# Refining a nanobody on the helical face of a bacterial site-specific recombinase

The nanobody covered a helical surface on a bacterial site-specific recombinase, where a patch of aliphatic and aromatic side chains is bordered by glutamates and aspartates. The target sequence may represent just one domain of the protein.

Target: MQTGSESELEAEINIAAELIEDCINENAHVALDQTEYQKRYDALVARFDKAKGRQTEVTDLIAERKARKHQIESYLKELRSREPLTEFRETDWLAMVDYITVHSKDDIRVTFKDGTEIKA

Starting nanobody (VHH): QVQLVESGGGLVQPGGSLRLSCAASGFTWGILAMGWYRQAPGKQRELVARFRRSGRTNYADSVKGRFTISGDNAKNTVYLQMNSLKPEDTAVYYCNALQLRRGGGFSHAEYWGQGTQVTVSS

Folding the sequences together gives this model.
């Protein structure tokens, strides 16, 4: 899956920011066609906003994946405890599992809500 | 609305050093650049140093080689390391930020800190 790297997104944000600042400064010091200035300014801001929006999406996705992995790790740690399995409630398991796929008697897979899959 | 909080000013002997900090808080989306201006009594406010999101910097000729601006975009914070201070550097130092405004139409605004006094005297 191709996601923009954090460094590539940060570079795009910085490029757009610099171009916007340059555009503002030019308009303050040079008599520009205001229709063309506004068009250029709006395009640069849209570019900045798009890159910032995508950065937020990537950051949120990474945070969600980390939280889910922590939940699974905590569940697995509890499963390995000396406490009887009957004290582990079905609801704790269902909070993490999205669905189970049965390909055959020997091929059962658990898909967690974060998209992680393991073979049972 | 953005608030700028400055710190690090004070009294120092000629040849000494100070480090100023400025952090932007509140709605910080769209900050494009931050920097430092200064104003001495009876003089106009002048640019000292500017830090763009790209890391590119700009300095007044009078401070080149002595002052260094740096920034942390993730924290919306800039720092001004002032070395080899001279009595002529005595002024109120103001943090400034240029920000795109989000929402209704595309516009921008400048924000200013309250200022921090730097005094270079024997």
């Amino acid at each position: 899956m191709q996601t923009g790297s954090e460094s590539e997104l940060e570079a795009e944000i910085n490029i757009a920011a610099e171009l916007i600042e340059d555009c503002i400064n030019e308009n303050a010091h040079v008599a520009l066609d205001q229709t063309e200035y506004q068009k250029r300014y709006d395009a640069l801001v849209a570019r900045f906003d798009k890159a910032k929006g995508r950065q937020t999406e990537v950051t949120d996705l990474i945070a969600e994946r980390k939280a889910r992995k922590h939940q699974i790790e905590s569940y697995l740690k509890e499963l390995r405890s000396r406490e009887p399995l009957t004290e582990f409630r079905e609801t704790d398991w269902l909070a993490m599992v999205d669905y189970i796929t049965v390909h055959s008697k020997d091929d059962i897979r658990v898909t967690f809500k974060d998209g992680t899959e393991i073979k049972a | 609305q953005v608030q700028l909080v400055e710190s690090g000013g004070g009294l120092v002997q000629p040849g000494g050093s100070l480090r100023l900090s400025c952090a932007a808080s509140g709605f910080t989306w769209g900050i494009l650049a931050m920097g430092w201006y200064r104003q001495a009594p009876g003089k106009q406010r002048e640019l000292v140093a500017r830090f763009r999101r790209s890391g590119r910097t700009n300095y007044a000729d009078s401070v080149k080689g002595r002052f260094t601006i740096s920034g942390d975009n993730a924290k919306n914070t800039v720092y001004l390391q002032m070395n080899s201070l001279k009595p002529e550097d005595t002024a109120v130092y103001y943090c400034n930020a240029l920000q795109l405004r989000r929402g209704g139409g595309f516009s921008h605004a400048e924000y200013w800190g309250q200022g921090t006094q730097v005094t270079v005297s024997s």

All structures and effects described here were computed, not measured. Numbering is sequential along each chain and follows no antibody scheme.

In the starting model, the binder's CDR2 arginines faced target E10, E18, E21 and D22, while CDR1 and CDR3 covered target I20, I24, Y41, V45 and F48. Each step was made on the running best and compared with it.

## CDR2 and CDR3 across the helices

Step 1, S54G/L100F, was predicted to impair binding. In CDR2, glycine lost the serine's hydrogen bond to target E18. In CDR3, phenylalanine kept the leucine's contacts with target I20, V45 and F48, but not Y41. Either mutation could have been responsible, and the starting design remained the running best.

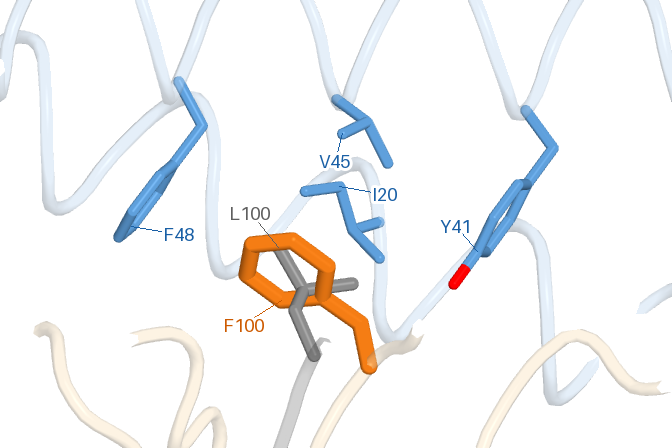
L100F beside target I20, Y41, V45 and F48, with the old side chain in gray, the new one in orange and target residues in blue. The close-ups each come from a single predicted structure, whose polar contacts are dashed; only those that persist from model to model count as bonds in the text.

Step 2, R53S in CDR2, was predicted to be harmful. The arginine had formed a salt bridge with target E10, hydrogen-bonded to N14 and lain against I13 and A17, whereas serine only grazed N14 and A17. That reach apparently outweighed any repulsion from the nearby target K52.

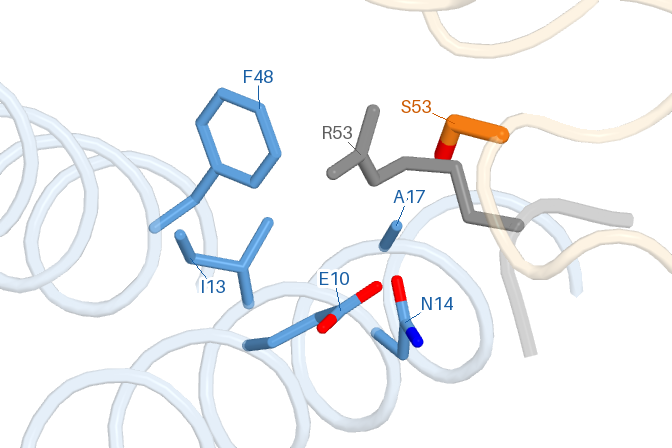
R53S with target E10, I13, N14 and A17.

Step 3, S107T in CDR3, was predicted to be neutral. The hydrogen bond to target Y41 came from the backbone, which probably explains why it survived the extra methyl group. Other contacts came and went without net benefit, and the mutation was not kept.

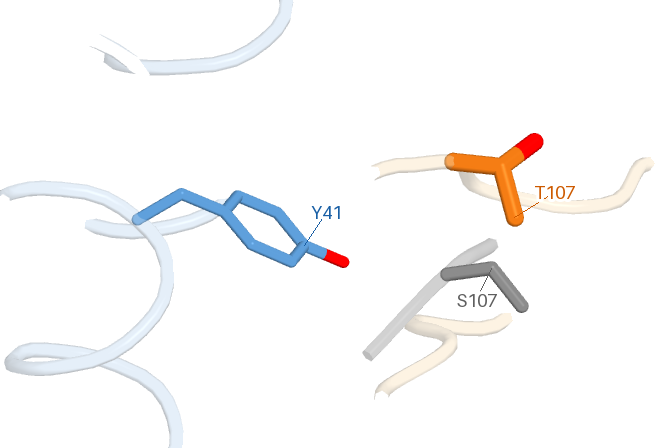
S107T next to target Y41.

## The hydrophobic patch and its rim

Step 4, L32S/F106I, was predicted to be strongly deleterious. Binder L32 in CDR1 had rested on target A17, I20 and F48, and binder F106 in CDR3 on target Y41 and V45. The variant could not be placed reliably, so lost hydrophobic coverage is only a plausible explanation.

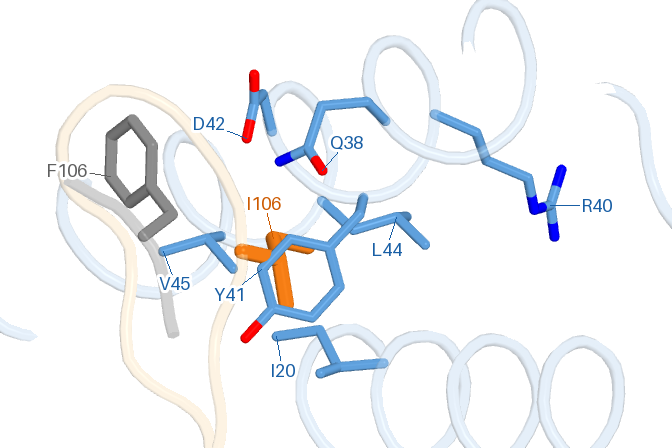
F106I overlaid on the earlier pose, near target Q38, Y41, D42 and V45.

Step 5, L100N, was predicted to impair binding severely. The leucine had sat among target I20, Y41, V45 and F48, and no dependable pose emerged with asparagine. The two side chains are similar in size, which suggests that the problem was burying a polar amide in a greasy patch.

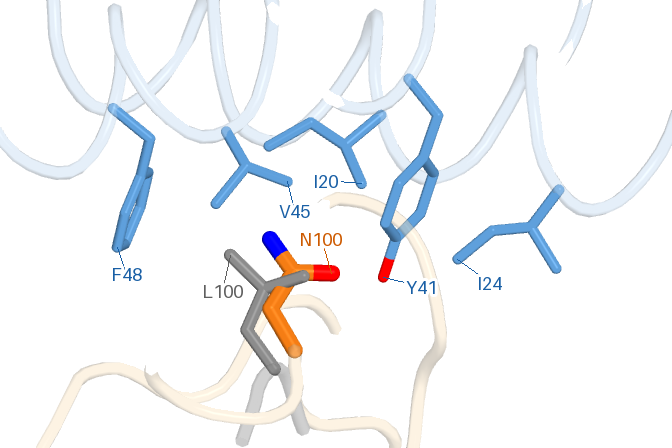
L100N superimposed on the earlier pose, among target I20, Y41, V45 and F48.

Step 6, G30S/H108L, was predicted to be harmful. Binder G30 in CDR1 had skimmed target F48, and binder H108 in CDR3 had leaned on target I24. The new complex was too uncertain for its contacts to explain the result.

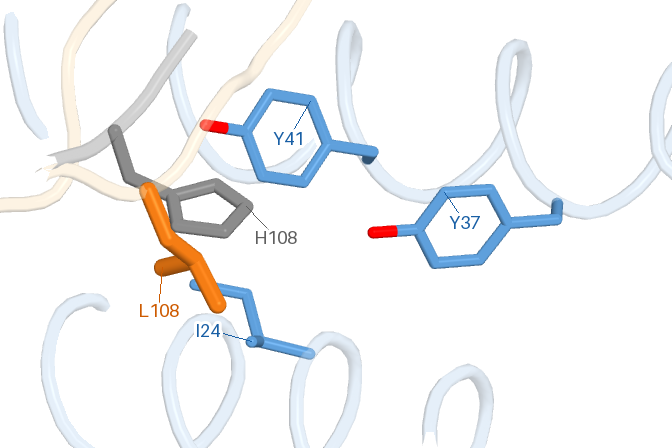
H108L laid onto the earlier pose, beside target I24, Y37 and Y41.

## The acidic stretch and the aromatic edge

In step 7, R52Y/S54T was predicted to be very harmful. Binder R52 had formed salt bridges with target E18, E21 and D22, a cluster whose charge tyrosine cannot offset. That is a likely cause, but the variant had no trustworthy pose, and position 54 changed too.

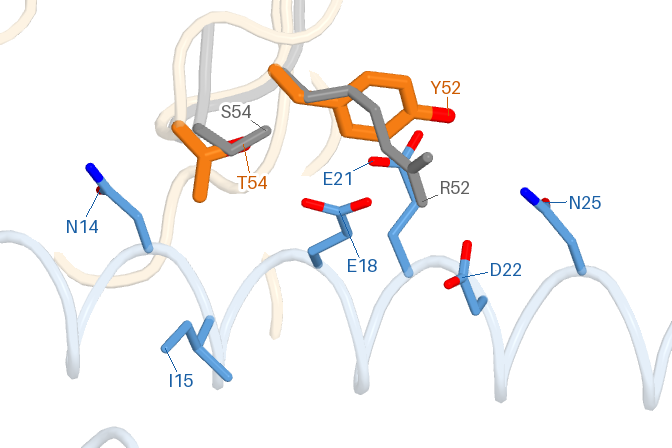
R52Y/S54T overlaid on the earlier pose, facing target N14, E18, E21 and D22.

Step 8, G30L, was predicted to impair binding. Leucine made fuller contact with target F48 than glycine had, but binder L32 lost target F48, binder R53 lost target I13, and binder L100 lost target V45. The added bulk seems to have displaced useful neighbours.

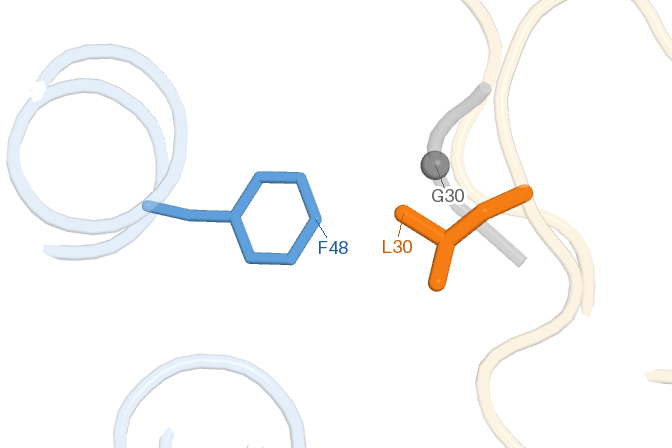
G30L beside target F48.

Step 9 combined S54R/L98W and was predicted to be strongly deleterious. Binder S54 had hydrogen-bonded to target E18, and binder L98 in CDR3 had touched target E21. Both replacements were much larger, so crowding is possible, though no reliable placement was available to show it.

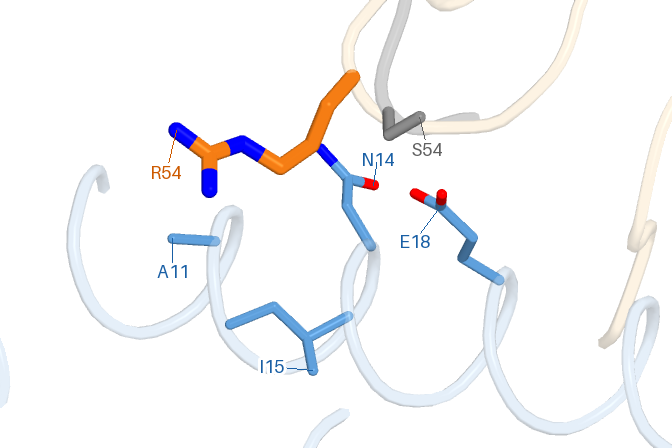
S54R superimposed on the earlier pose, near target A11, N14, I15 and E18.

## The central contacts and the CDR2 loop

Step 10, L100V, was predicted to improve binding and became the running best. Valine kept target Y41 and V45 but no longer reached I20 or F48. Meanwhile, binder S54 settled against target E18 and binder R102 against target D49, while binder R52 and F106 lost some contact. A shorter, still hydrophobic side chain may have let the loops seat differently, but the contacts give no clear reason for the gain.

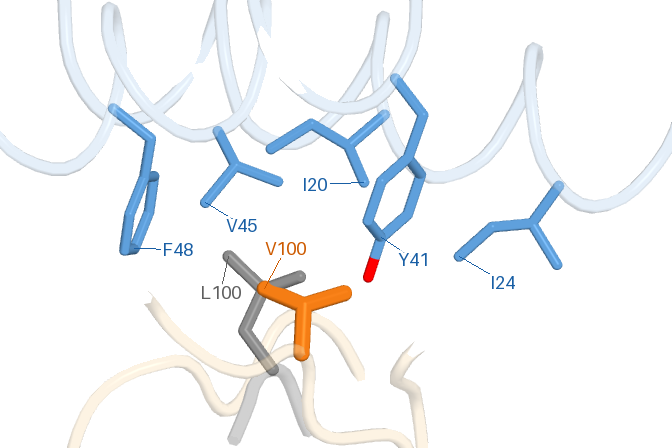
L100V among target I20, I24, Y41, V45 and F48.

Step 11 repeated R53S on the V100 background, where it was predicted to be deleterious. Serine again gave up the salt bridge to target E10, the hydrogen bond to N14 and the contact with I13. The same result in both backgrounds strengthens the case for arginine here.

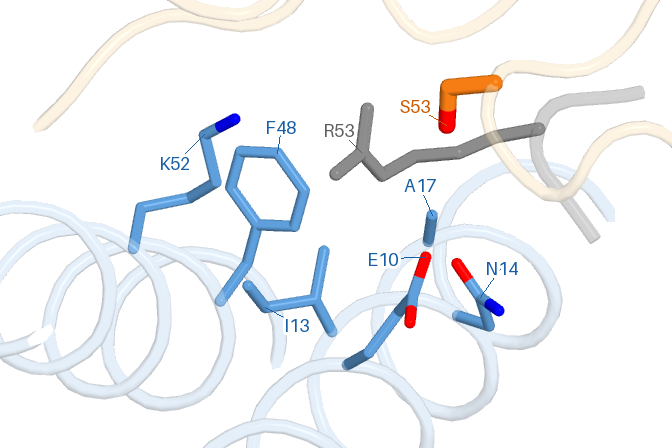
R53S with target E10, I13, N14, A17 and K52.

Step 12, L32I/S54P, was predicted to impair binding greatly. Isoleucine retained the leucine's contacts and added target E21, but proline lost touch with target N14 and E18. Binder R53 also lost its salt bridge to target E10. This hints that proline distorted CDR2, although neither mutation was tested alone.

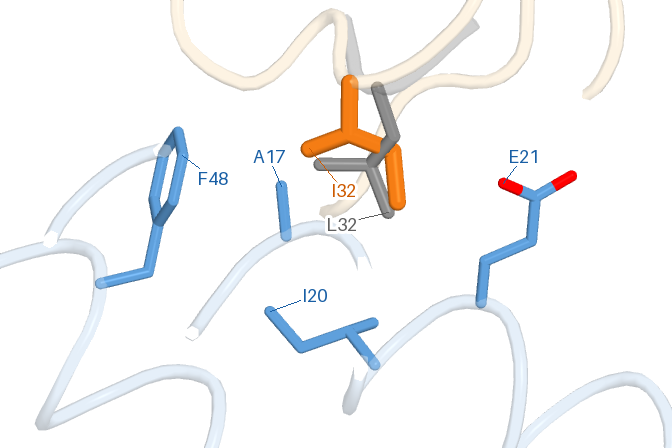
L32I against target A17, I20, E21 and F48.

In step 13, R53H/S54D was predicted to be very harmful. It removed the arginine that had paired with target E10 and put a carboxylate where serine had bonded to target E18. Charge mismatch is a reasonable inference, but the variant's position on the target was unresolved.

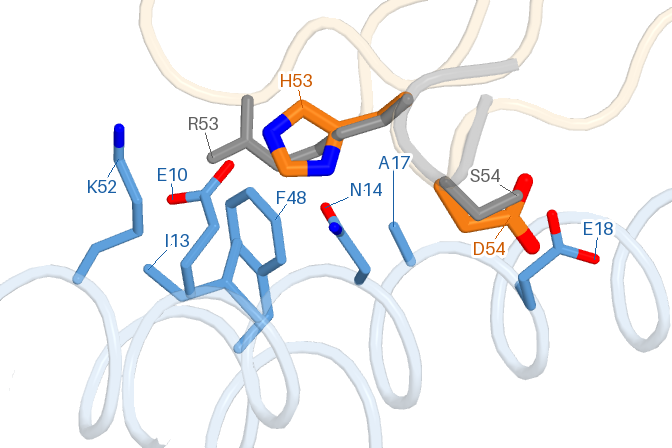
R53H/S54D laid onto the earlier pose, near target E10, I13, N14 and E18.

## The outer contacts and CDR1

Step 14, R56T/G105P, was predicted to be harmful. In CDR2, threonine replaced a salt bridge to target E18 with a hydrogen bond. In CDR3, proline touched target Q38 but lost the glycine's backbone hydrogen bond to target D42, perhaps because proline has no amide hydrogen. Either exchange could have been costly.

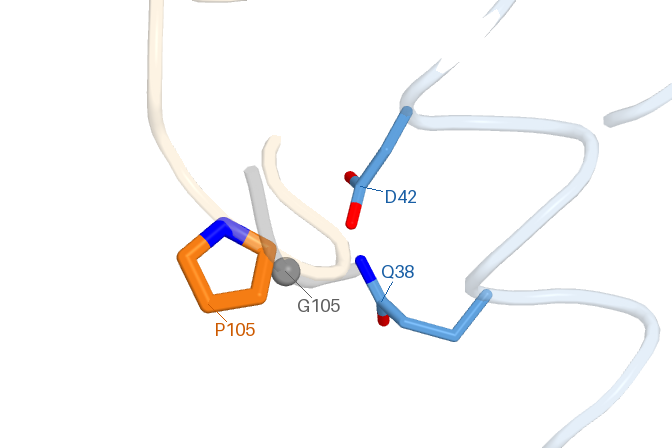
G105P beside target Q38 and D42.

Step 15, W29F/G30A, was predicted to impair binding. The CDR1 tryptophan had lain against target F48 and D49, whereas phenylalanine made no consistent contact. Alanine reached F48, but binder L32 lost it, echoing step 8. The smaller ring, the added methyl group or both may have unsettled the loop.

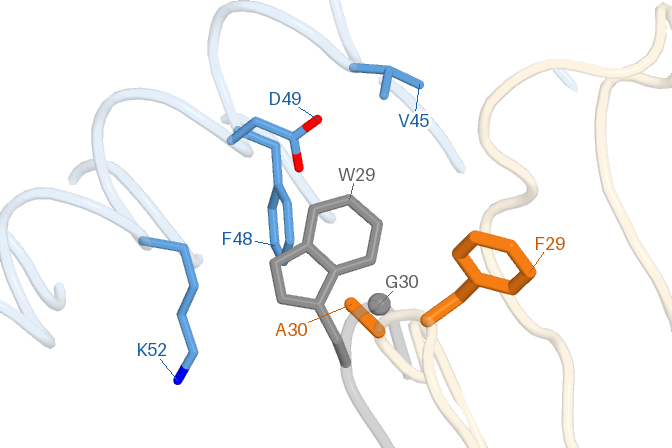
W29F/G30A with target V45, F48, D49 and K52.

Step 16, L32F/R101E, was predicted to be strongly deleterious. Binder L32 had fitted against target A17, I20 and F48, while binder R101 in CDR3 had only brushed target Y41 and V45. With no credible pose, both an oversized ring and extra negative charge near an acidic target remain possible causes.

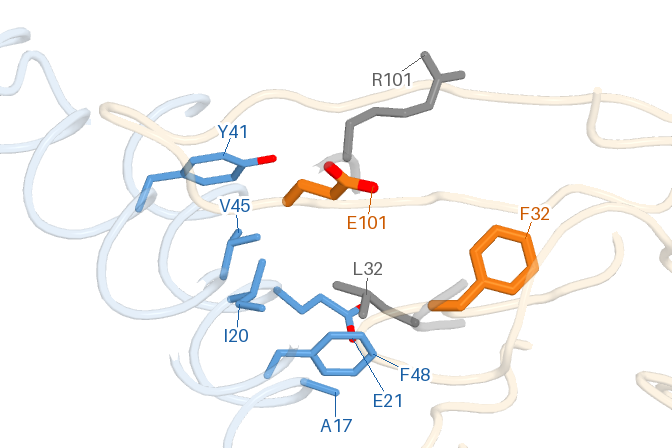
L32F/R101E overlaid on the earlier pose, near target A17, I20, Y41, V45 and F48.

In step 17, G30R was predicted to be harmful. Arginine gained a salt bridge to target D49, yet binder W29 lost target F48 and binder R53 lost target A17. As with leucine at this position, a new contact apparently came at the expense of existing ones.

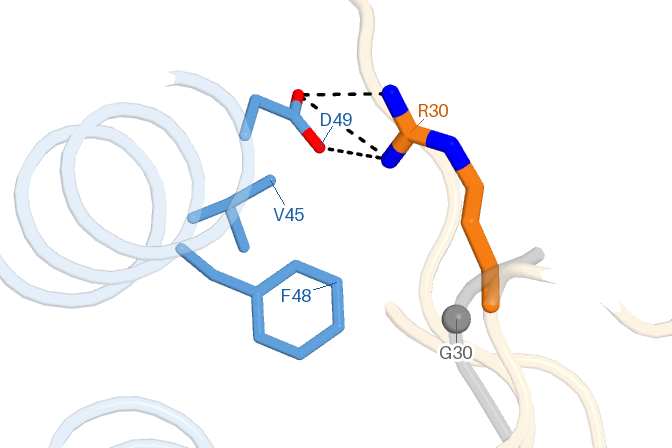
G30R near target V45, F48 and D49.

Step 18, W29Y/V100L, was predicted to be beneficial and became the running best. Tyrosine kept contact with target F48, added target K52 and hydrogen-bonded to target D49, suggesting that a ring with a polar tip suits this border between hydrophobic and charged surface. The restored leucine touched target V45 and F48, where valine had touched Y41 and V45. Binder R101 gained a backbone hydrogen bond to target Y41, while binder L32 lost target F48, so that loss alone need not be damaging.

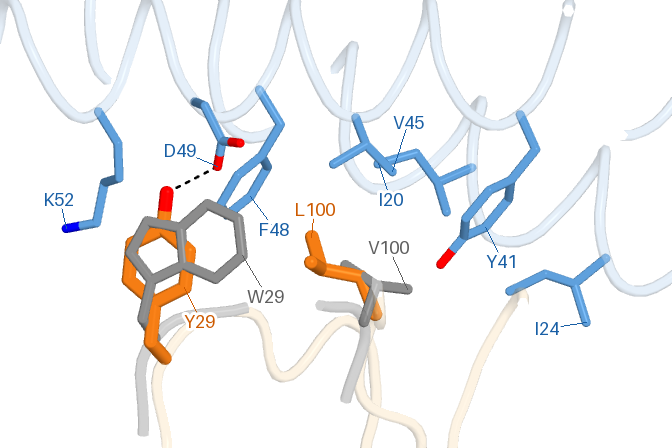
W29Y/V100L with target Y41, V45, F48, D49 and K52.

## The whole interface

The best design overall came from step 18: QVQLVESGGGLVQPGGSLRLSCAASGFTYGILAMGWYRQAPGKQRELVARFRRSGRTNYADSVKGRFTISGDNAKNTVYLQMNSLKPEDTAVYYCNALQLRRGGGFSHAEYWGQGTQVTVSS

Because position 100 had returned to leucine, this design differed from the start only by W29Y. That comparison isolates the tyrosine, which was predicted to improve binding greatly. The modelled interface was moderately confident, and Y29 was never tried together with V100.

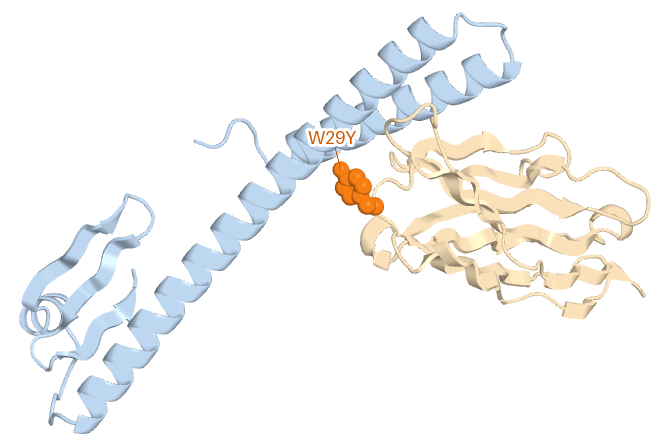
The final complex, with the target in pale blue, the binder in pale orange and the W29Y side chain as orange spheres.

Along the target's acidic stretch, the predictions favor a positively charged CDR2: binder R53 for target E10, and binder R50, R52 and R56 for the cluster of target E18, E21 and D22. The evidence is clearest for R53, which was mutated alone. A small hydrogen-bonding serine appears to suit binder position 54, although every replacement there came with a second mutation.

Over the hydrophobic patch, they favor tyrosine at binder position 29, facing target F48, D49 and K52, and an aliphatic leucine or valine at position 100. With less direct support, they also favor keeping binder L32 and L98. Position 107 accepted serine or threonine, both preserving the backbone bond to target Y41.

The predictions argue against a polar amide at binder position 100, shortening R53 to serine, or replacing G30, even when the new side chain makes an attractive contact. More tentatively, they disfavor prolines in the contacting loops and new acidic residues facing this already acidic surface.